Side-chain replacements in a minibinder for a putative plant gamma-glutamylcyclotransferase

The target was a putative gamma-glutamylcyclotransferase from Mesangiospermae, or possibly one domain of it: MAGVSEFHKVFVYGSLLADDVVRVLLNRIPQSSTAILNGFHRFSIRGCVYPAILPVPKQQVIGKVLFGITDPELDILDTFEDVEYRRTMVEVSLMDNTEKLQAYAYVWCDKDDPNLFGEWDFEEWKRTHMNDFLKMTTGFMEELELPESKPRVATYESFFQPDGNPSSTP

The starting design was a helical minibinder of 83 residues: SMSRRERRRRRLRILKRIFQLAIILKEMLQSPDPDTRELGRRMLKIVRALFKSLLEARERLDGGDEEEDEIEEEVDAFMAALA

Structure prediction before any mutation:
């Protein structure tokens, strides 16, 4: 690579609000600050545990900005968010000092998606889904980093088992 | 034909969606309704089988493109049914 990677700011509003998820994806926890994205709404998605945002006048999304994101890290986030989101430059306001800055956000591609509904709740997600989401994210990173290796069997099998006293699997 | 990078990215997409379905189905296992719990167990077995098929397709010399297409179609159908 010929030059130094550019450093990016990324506004996160869903599962990436959880430091443990970010640590699994990036192998570090970037510096961050609480921020507001005006003119957007954070929807729940039928059939998914993660949220989507789209422009909606007079609404806002409270999240955080991750600072110092490198090009390779941004590529990991792009791969994790996949084709359902488009990485979009937006303006956010830091809650600490009202400073406005430009950051990337992952905005839902289908603006007329009938599966978007309600308002996604991070604390409910953290209580009910985060542990399983962390296992999924760990398996995702194992496949991303070592695609020729077989995934760890214990990680994947425990993910599909019910908690508590698991039954034998056929 | 797909490049190596494109096949990896496709597998990661399918993998993420399979795990997403499994998370939802595991929530059904906590339902107070026994019929909902049984449906969740049955669907989770199918999703687990899709996951194992994806791992087998990954190991093939040509990357298992046809099998991954079939897996992706079935995953998409599950996601639509849960929507």
């Amino acid at each position: 690579m010929a030059g130094v990677s550019e450093f990016h700011k990324v506004f996160v509003y869903g599962s990436l609000l959880a430091d443990d998820v970010v640590r699994v994806l990036l192998n570090r926890i970037p510096q961050s600050s609480t921020a507001i994205l005006n003119g957007f709404h954070r929807f729940s998605i039928r059939g998914c545990v993660y949220p989507a945002i789209l422009p909606v006048p007079k609404q806002q999304v409270i999240g955080k900005v991750l600072f110092g994101i490198t090009d390779p890290e941004l590529d990991i986030l792009d791969t994790f968010e996949d084709v359902e989101y488009r990485r979009t430059m937006v303006e956010v306001s830091l809650m600490d000092n009202t400073e406005k800055l430009q950051a990337y956000a992952y905005v839902w591609c289908d603006k007329d998606d009938p599966n978007l509904f309600g308002e996604w709740d991070f604390e409910e997600w953290k209580r009910t889904h985060m542990n399983d989401f962390l296992k999924m994210t760990t398996g995702f990173m194992e496949e991303l980093e070592l695609p020729e290796s077989k995934p760890r069997v214990a990680t994947y099998e425990s993910f599909f088992q019910p908690d508590g006293n698991p039954s034998s699997t056929p | 034909s797909m490049s190596r990078r494109e096949r990896r990215r496709r597998r990661l997409r399918i993998l993420k969606r399979i795990f997403q379905l499994a998370i939802i189905l595991k929530e059904m296992l906590q339902s107070p309704d026994p019929d909902t719990r049984e449906l969740g167990r049955r669907m989770l077995k199918i999703v687990r089988a899709l996951f194992k098929s994806l791992l087998e397709a990954r190991e093939r010399l040509d990357g298992g493109d046809e099998e991954e297409d079939e897996i992706e179609e079935e995953v998409d159908a599950f996601m639509a049914a849960l929507a």

The binder's first helix lay across a hydrophobic stretch of the target formed by Met136, Phe140, Tyr156, Phe159 and Phe160, and its second helix helped cover the last of these. Around that stretch, the target presented the acids Asp82, Asp132 and Glu143 and a loop running from Arg46 to Tyr50. All structures and binding changes described here were computed, and none was measured in the lab. Each candidate was built on the working design, the best so far, and compared with it.

1. K16W/F19W left predicted binding about the same. In the first helix, Trp16 gave up the lysine's hydrogen bond to the backbone of target Phe80, but bonded to target Tyr50 and packed against Phe133 and Met136. Trp19 traded target Tyr156 and Phe160 for Gly139 and Phe140. Gains and losses may have cancelled, and the starting design stayed.

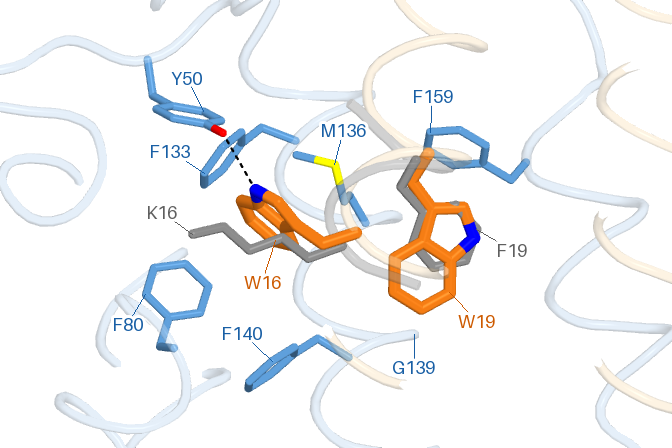
K16W/F19W near target Tyr50, Phe80, Met136 and Phe140, with old side chains gray, new ones orange and target residues blue. These views use one predicted model apiece and draw its polar contacts as dashes; the text follows the consensus of the predictions, so the two can differ.

2. F19M/R58K performed on a par with the working design in silico and was not kept. Met19 touched the same hydrophobic target residues as the phenylalanine, suggesting that a ring was not essential there. On the second helix, Lys58 preserved the salt bridge to target Glu143, but left Pro151 and sat near the like-charged Arg152.

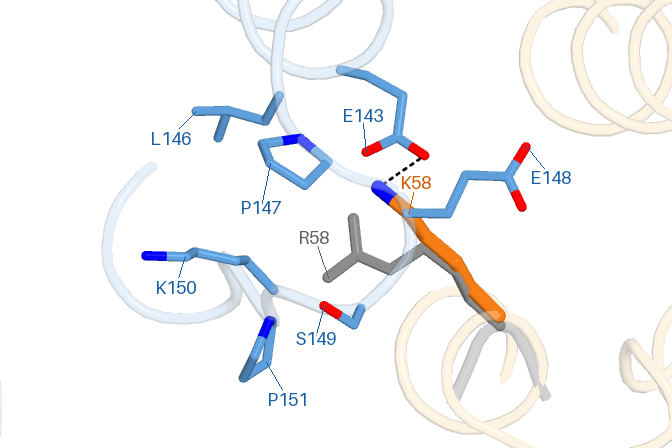
R58K beside target Glu143 and Pro151.

3. R8Y/L12I was predicted to impair binding and was dropped. Binder Arg8 had hydrogen-bonded to the backbone of target Leu144, while Leu12 rested on target Phe140, Glu143 and Leu144. The candidate could not be placed reliably on the target, so its contacts offered no explanation.

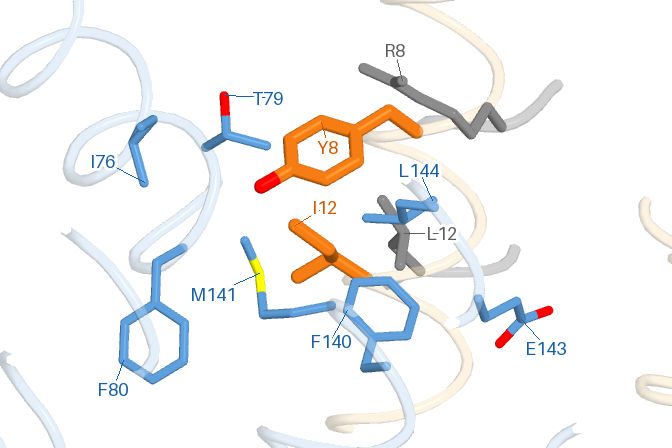
R8Y/L12I with target Phe140, Glu143 and Leu144.

4. A83M, at the binder's C-terminus, made no real difference in silico. The alanine had only grazed target Arg46 and Asn115, and the methionine settled against Asn115. This peripheral packing apparently added little, so alanine stayed.

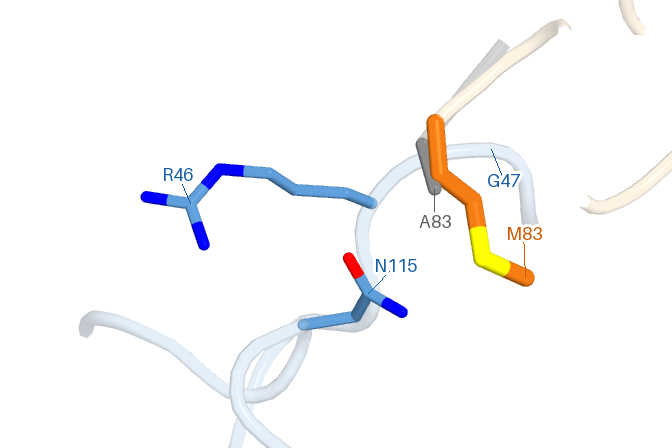
A83M near target Arg46 and Asn115.

5. With A83H, predicted binding was again unchanged. The histidine leaned on target Arg46 and hydrogen-bonded to its backbone. A chain end is often mobile and exposed, which may be why neither polar nor hydrophobic contacts paid off here. Alanine again remained.

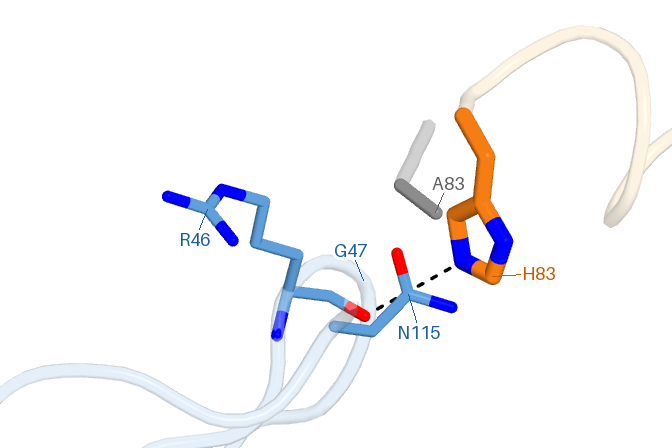
A83H near target Arg46 and Asn115.

6. Q30K/R48A outperformed the starting design in silico and became the working design. Binder position 30 had no lasting target contact before or after. On the second helix, Ala48 touched target Phe160 as the arginine had, and elsewhere binder Arg4 reached target Glu148. Removing a long, charged side chain beside an aromatic ring may have helped, but the contacts said little and the replacements were not tried separately.

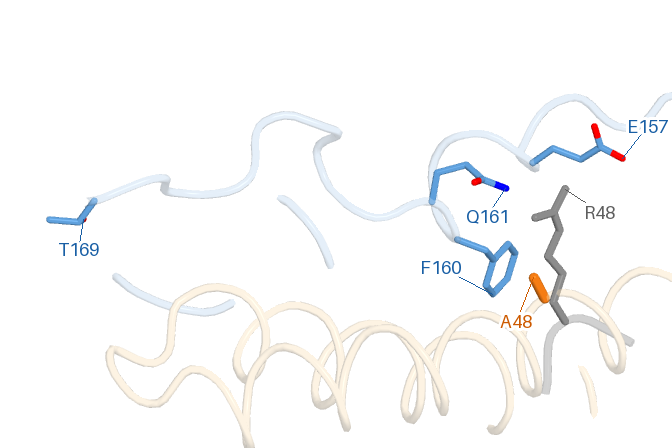
R48A next to target Phe160 and Gln161.

7. L15F/Q20N was predicted to improve binding, and both replacements were carried forward. Binder Leu15 had rested on target Glu143, whereas Phe15 lay against Gly139, Phe140 and Tyr156. A glycine leaves room on a helix surface, and a flat ring plausibly suited that space between aromatic neighbors. Asn20 kept the glutamine's hydrogen bond to the backbone of target Val49 and added one to Gly47. Either replacement could have supplied the gain.

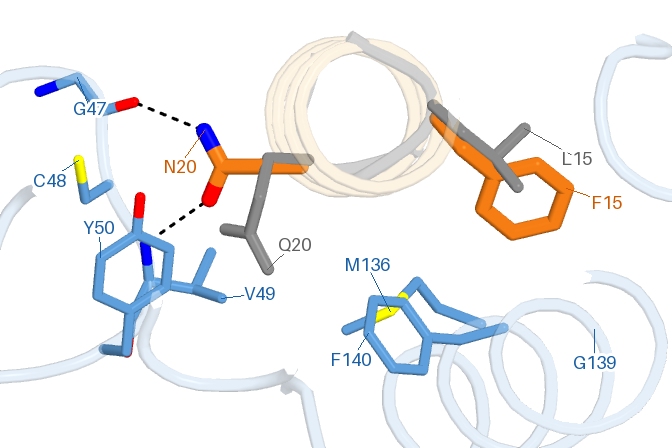
L15F/Q20N among target Gly47, Val49, Gly139 and Phe140.

8. R5K/I24V roughly matched the working design in silico and was not adopted. Lys5 lost the arginine's salt bridge to target Asp75. Val24 touched only target Cys48, where isoleucine had also reached Gly47 and Val49. The lost contacts seemed to matter little, unless new packing by binder Phe15 and Ile23 made up for them.

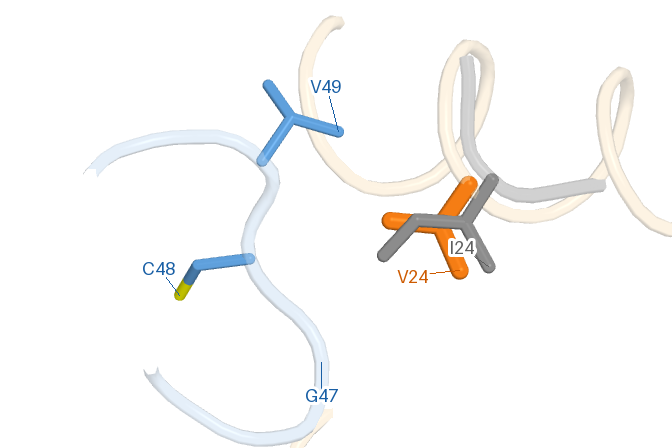
I24V against target Gly47, Cys48 and Val49.

9. K16R/A22I was predicted to impair binding severely and was discarded. Arg16 gained salt bridges to target Asp82 and Glu84 but left Met136. Ile22 met target Phe159 and Phe160, as the alanine had, yet binder Ile18 and Phe19 lost Phe160, and Leu29 lost target Pro162. The branched isoleucine may have pushed this part of the target away, although the arginine could not be ruled out.

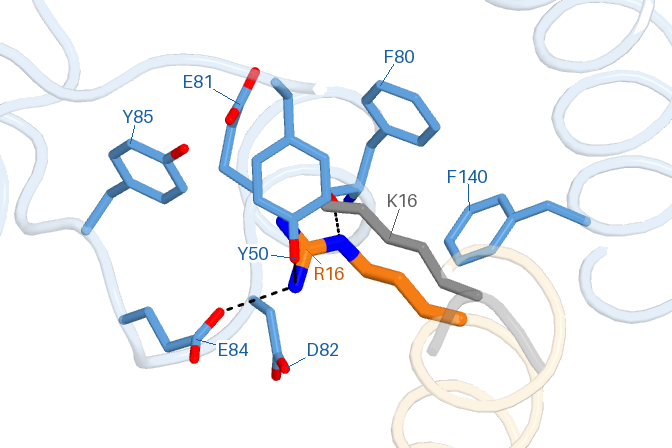
K16R near target Tyr50, Phe80, Asp82 and Glu84.

10. K30N was neutral in silico, so lysine stayed. Neither side chain held a contact with the target. The lysine's charge therefore seemed unnecessary, which hinted, without proving it, that R48A had mattered more in the sixth candidate.

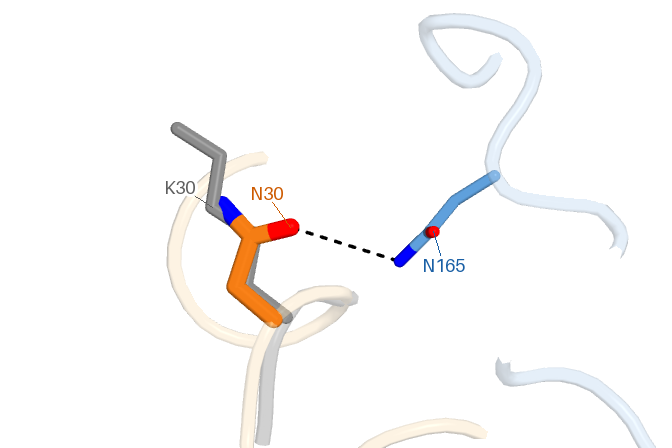
K30N with target Asn165.

11. R13K/F19W underperformed in silico and was set aside. Binder Arg13 had packed against target Asp82 and formed a salt bridge with it, while Lys13 scarcely reached it. Trp19 kept the phenylalanine's partners and hydrogen-bonded to the backbone of target Asp132, but binder Lys26 lost its salt bridge to that residue. Since Trp19 had been tolerated in the first candidate, R13K was the likelier cause, though the tryptophan sat differently there.

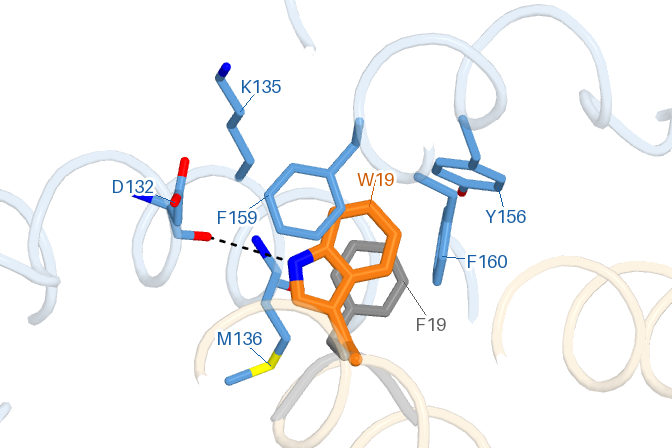
F19W among target Asp132, Met136, Tyr156, Phe159 and Phe160.

12. Predicted binding was impaired by R8H/L12M, which was not kept. In the working design, Arg8 hydrogen-bonded to the backbone of target Leu144 and Leu146 and paired with Glu148. The shorter, mostly uncharged His8 merely touched Leu144, while Met12 retained the leucine's partners. Losing the arginine's polar contacts could explain both this candidate and the third, but position 12 changed in both as well.

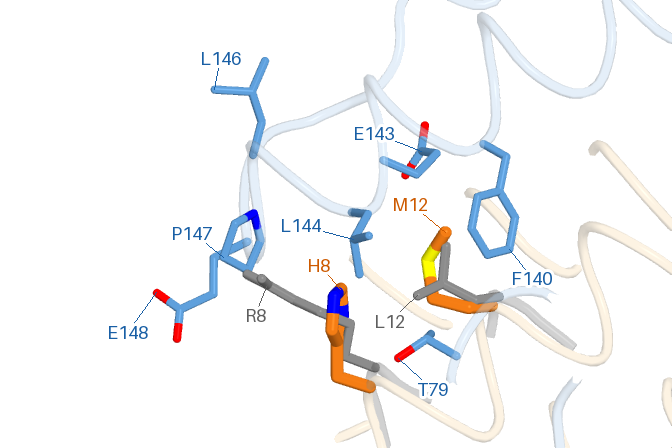
R8H/L12M near target Phe140, Leu144, Leu146 and Glu148.

13. R11N/K26S underperformed by a wide margin in silico and was dropped. Binder Arg11 had formed salt bridges with target Glu143 and Glu148, and Lys26 had engaged target Asp132 and the backbone of Phe159. Neither short, neutral replacement held on to the target, and binder Phe19 slipped off target Tyr156 and Phe160. The long basic side chains had probably, singly or together, steadied the helix over the hydrophobic stretch.

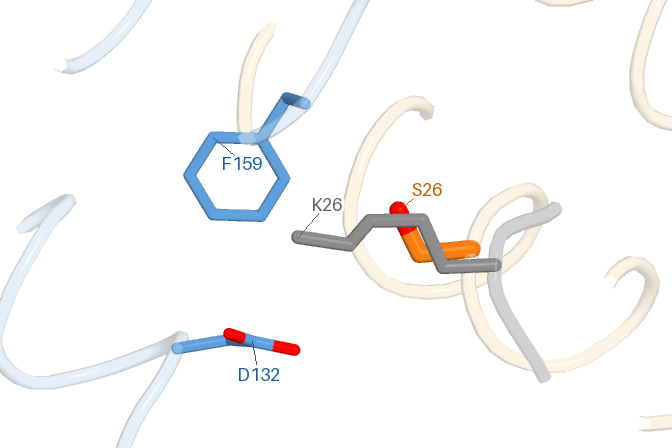
K26S with target Asp132 and Phe159.

14. I24W was predicted to improve binding and joined the working design. The isoleucine had touched target Gly47, Cys48 and Val49, whereas the tryptophan covered Arg46, Gly47 and Cys48. Binder Phe15 and Lys16 also gained packing on target Met136 and Phe140, respectively, although Asn20 lost its hydrogen bonds to the loop's backbone. As valine had changed little here, the benefit probably came from the broad indole ring lying across the loop, and the credit belonged to this replacement alone.

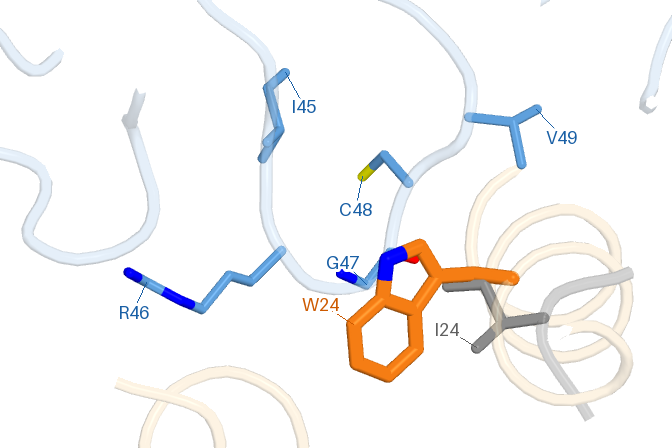
I24W against target Arg46, Gly47 and Cys48.

15. For V47L/L55Q, on the second helix, the prediction was a large impairment of binding, and the working design stood. Leu47 still touched target Phe160. Binder Leu55 had packed on target Thr155, but Gln55 only brushed Arg152 and Ala154, and binder Phe15 came off target Met136. A polar side chain may have loosened the packing at position 55, or the larger leucine may have crowded position 47.

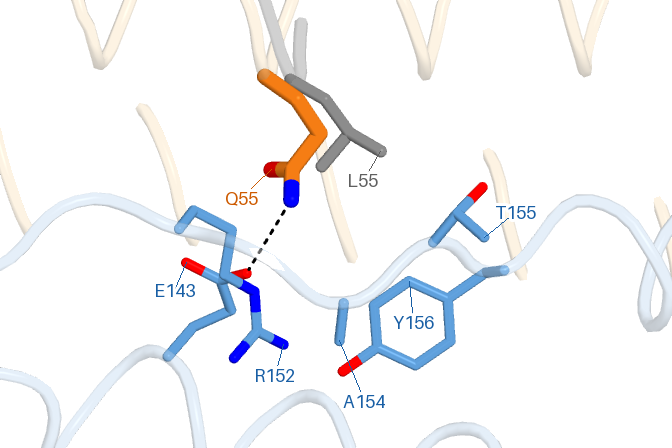
L55Q near target Arg152, Ala154 and Thr155.

16. R9F/W24Q badly underperformed in silico and was discarded. Phe9 exchanged the arginine's salt bridge to target Asp82 for packing on Thr79. Gln24 hydrogen-bonded to the backbone of target Gly47 and Cys48 but no longer covered Arg46. Binder Arg8 and Arg11 also lost salt bridges, to target Glu148 and Glu143 respectively. The new contacts apparently could not make up for the lost ring and charge, whose separate shares remained unknown.

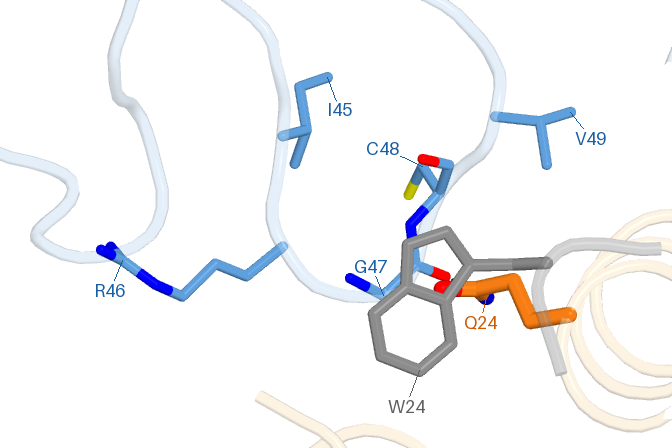
W24Q against target Arg46, Gly47 and Cys48.

The best design overall was the fourteenth candidate, which carried L15F/Q20N/I24W/Q30K/R48A. It far outperformed the starting design in silico, and its interface was predicted with confidence.

Its sequence was: SMSRRERRRRRLRIFKRIFNLAIWLKEMLKSPDPDTRELGRRMLKIVAALFKSLLEARERLDGGDEEEDEIEEEVDAFMAALA

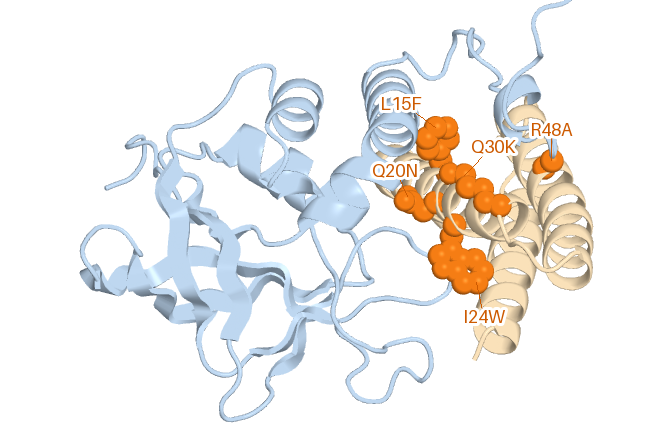
The whole final complex, with the target pale blue, the binder pale orange and side chains that differ from the start as orange spheres.

For this target, the predictions favored hydrophobic cover flanked by long basic side chains. The cover came from binder Leu12 and Phe15 on target Phe140, from Phe19 or a similar large nonpolar residue on target Met136 and its aromatic neighbors, and from Leu55 on target Thr155. Binder Ala22, Val47 and Ala48 suggested compact side chains around target Phe160. The clearest single preference was for tryptophan at binder position 24, over the target's Arg46 to Cys48 loop.

On the flanks, the predictions favored keeping binder arginines 8 and 11 near target Glu143 and Glu148, arginines 9 and 13 near target Asp82, and Lys26 by target Asp132 and Phe159. Binder positions 5, 30 and 83 appeared tolerant. The changes to avoid, all inferred from paired replacements, were shortening or neutralizing those flanking basic residues, adding bulk at binder positions 22 and 47, and trading hydrophobic packing at 24 or 55 for a polar side chain.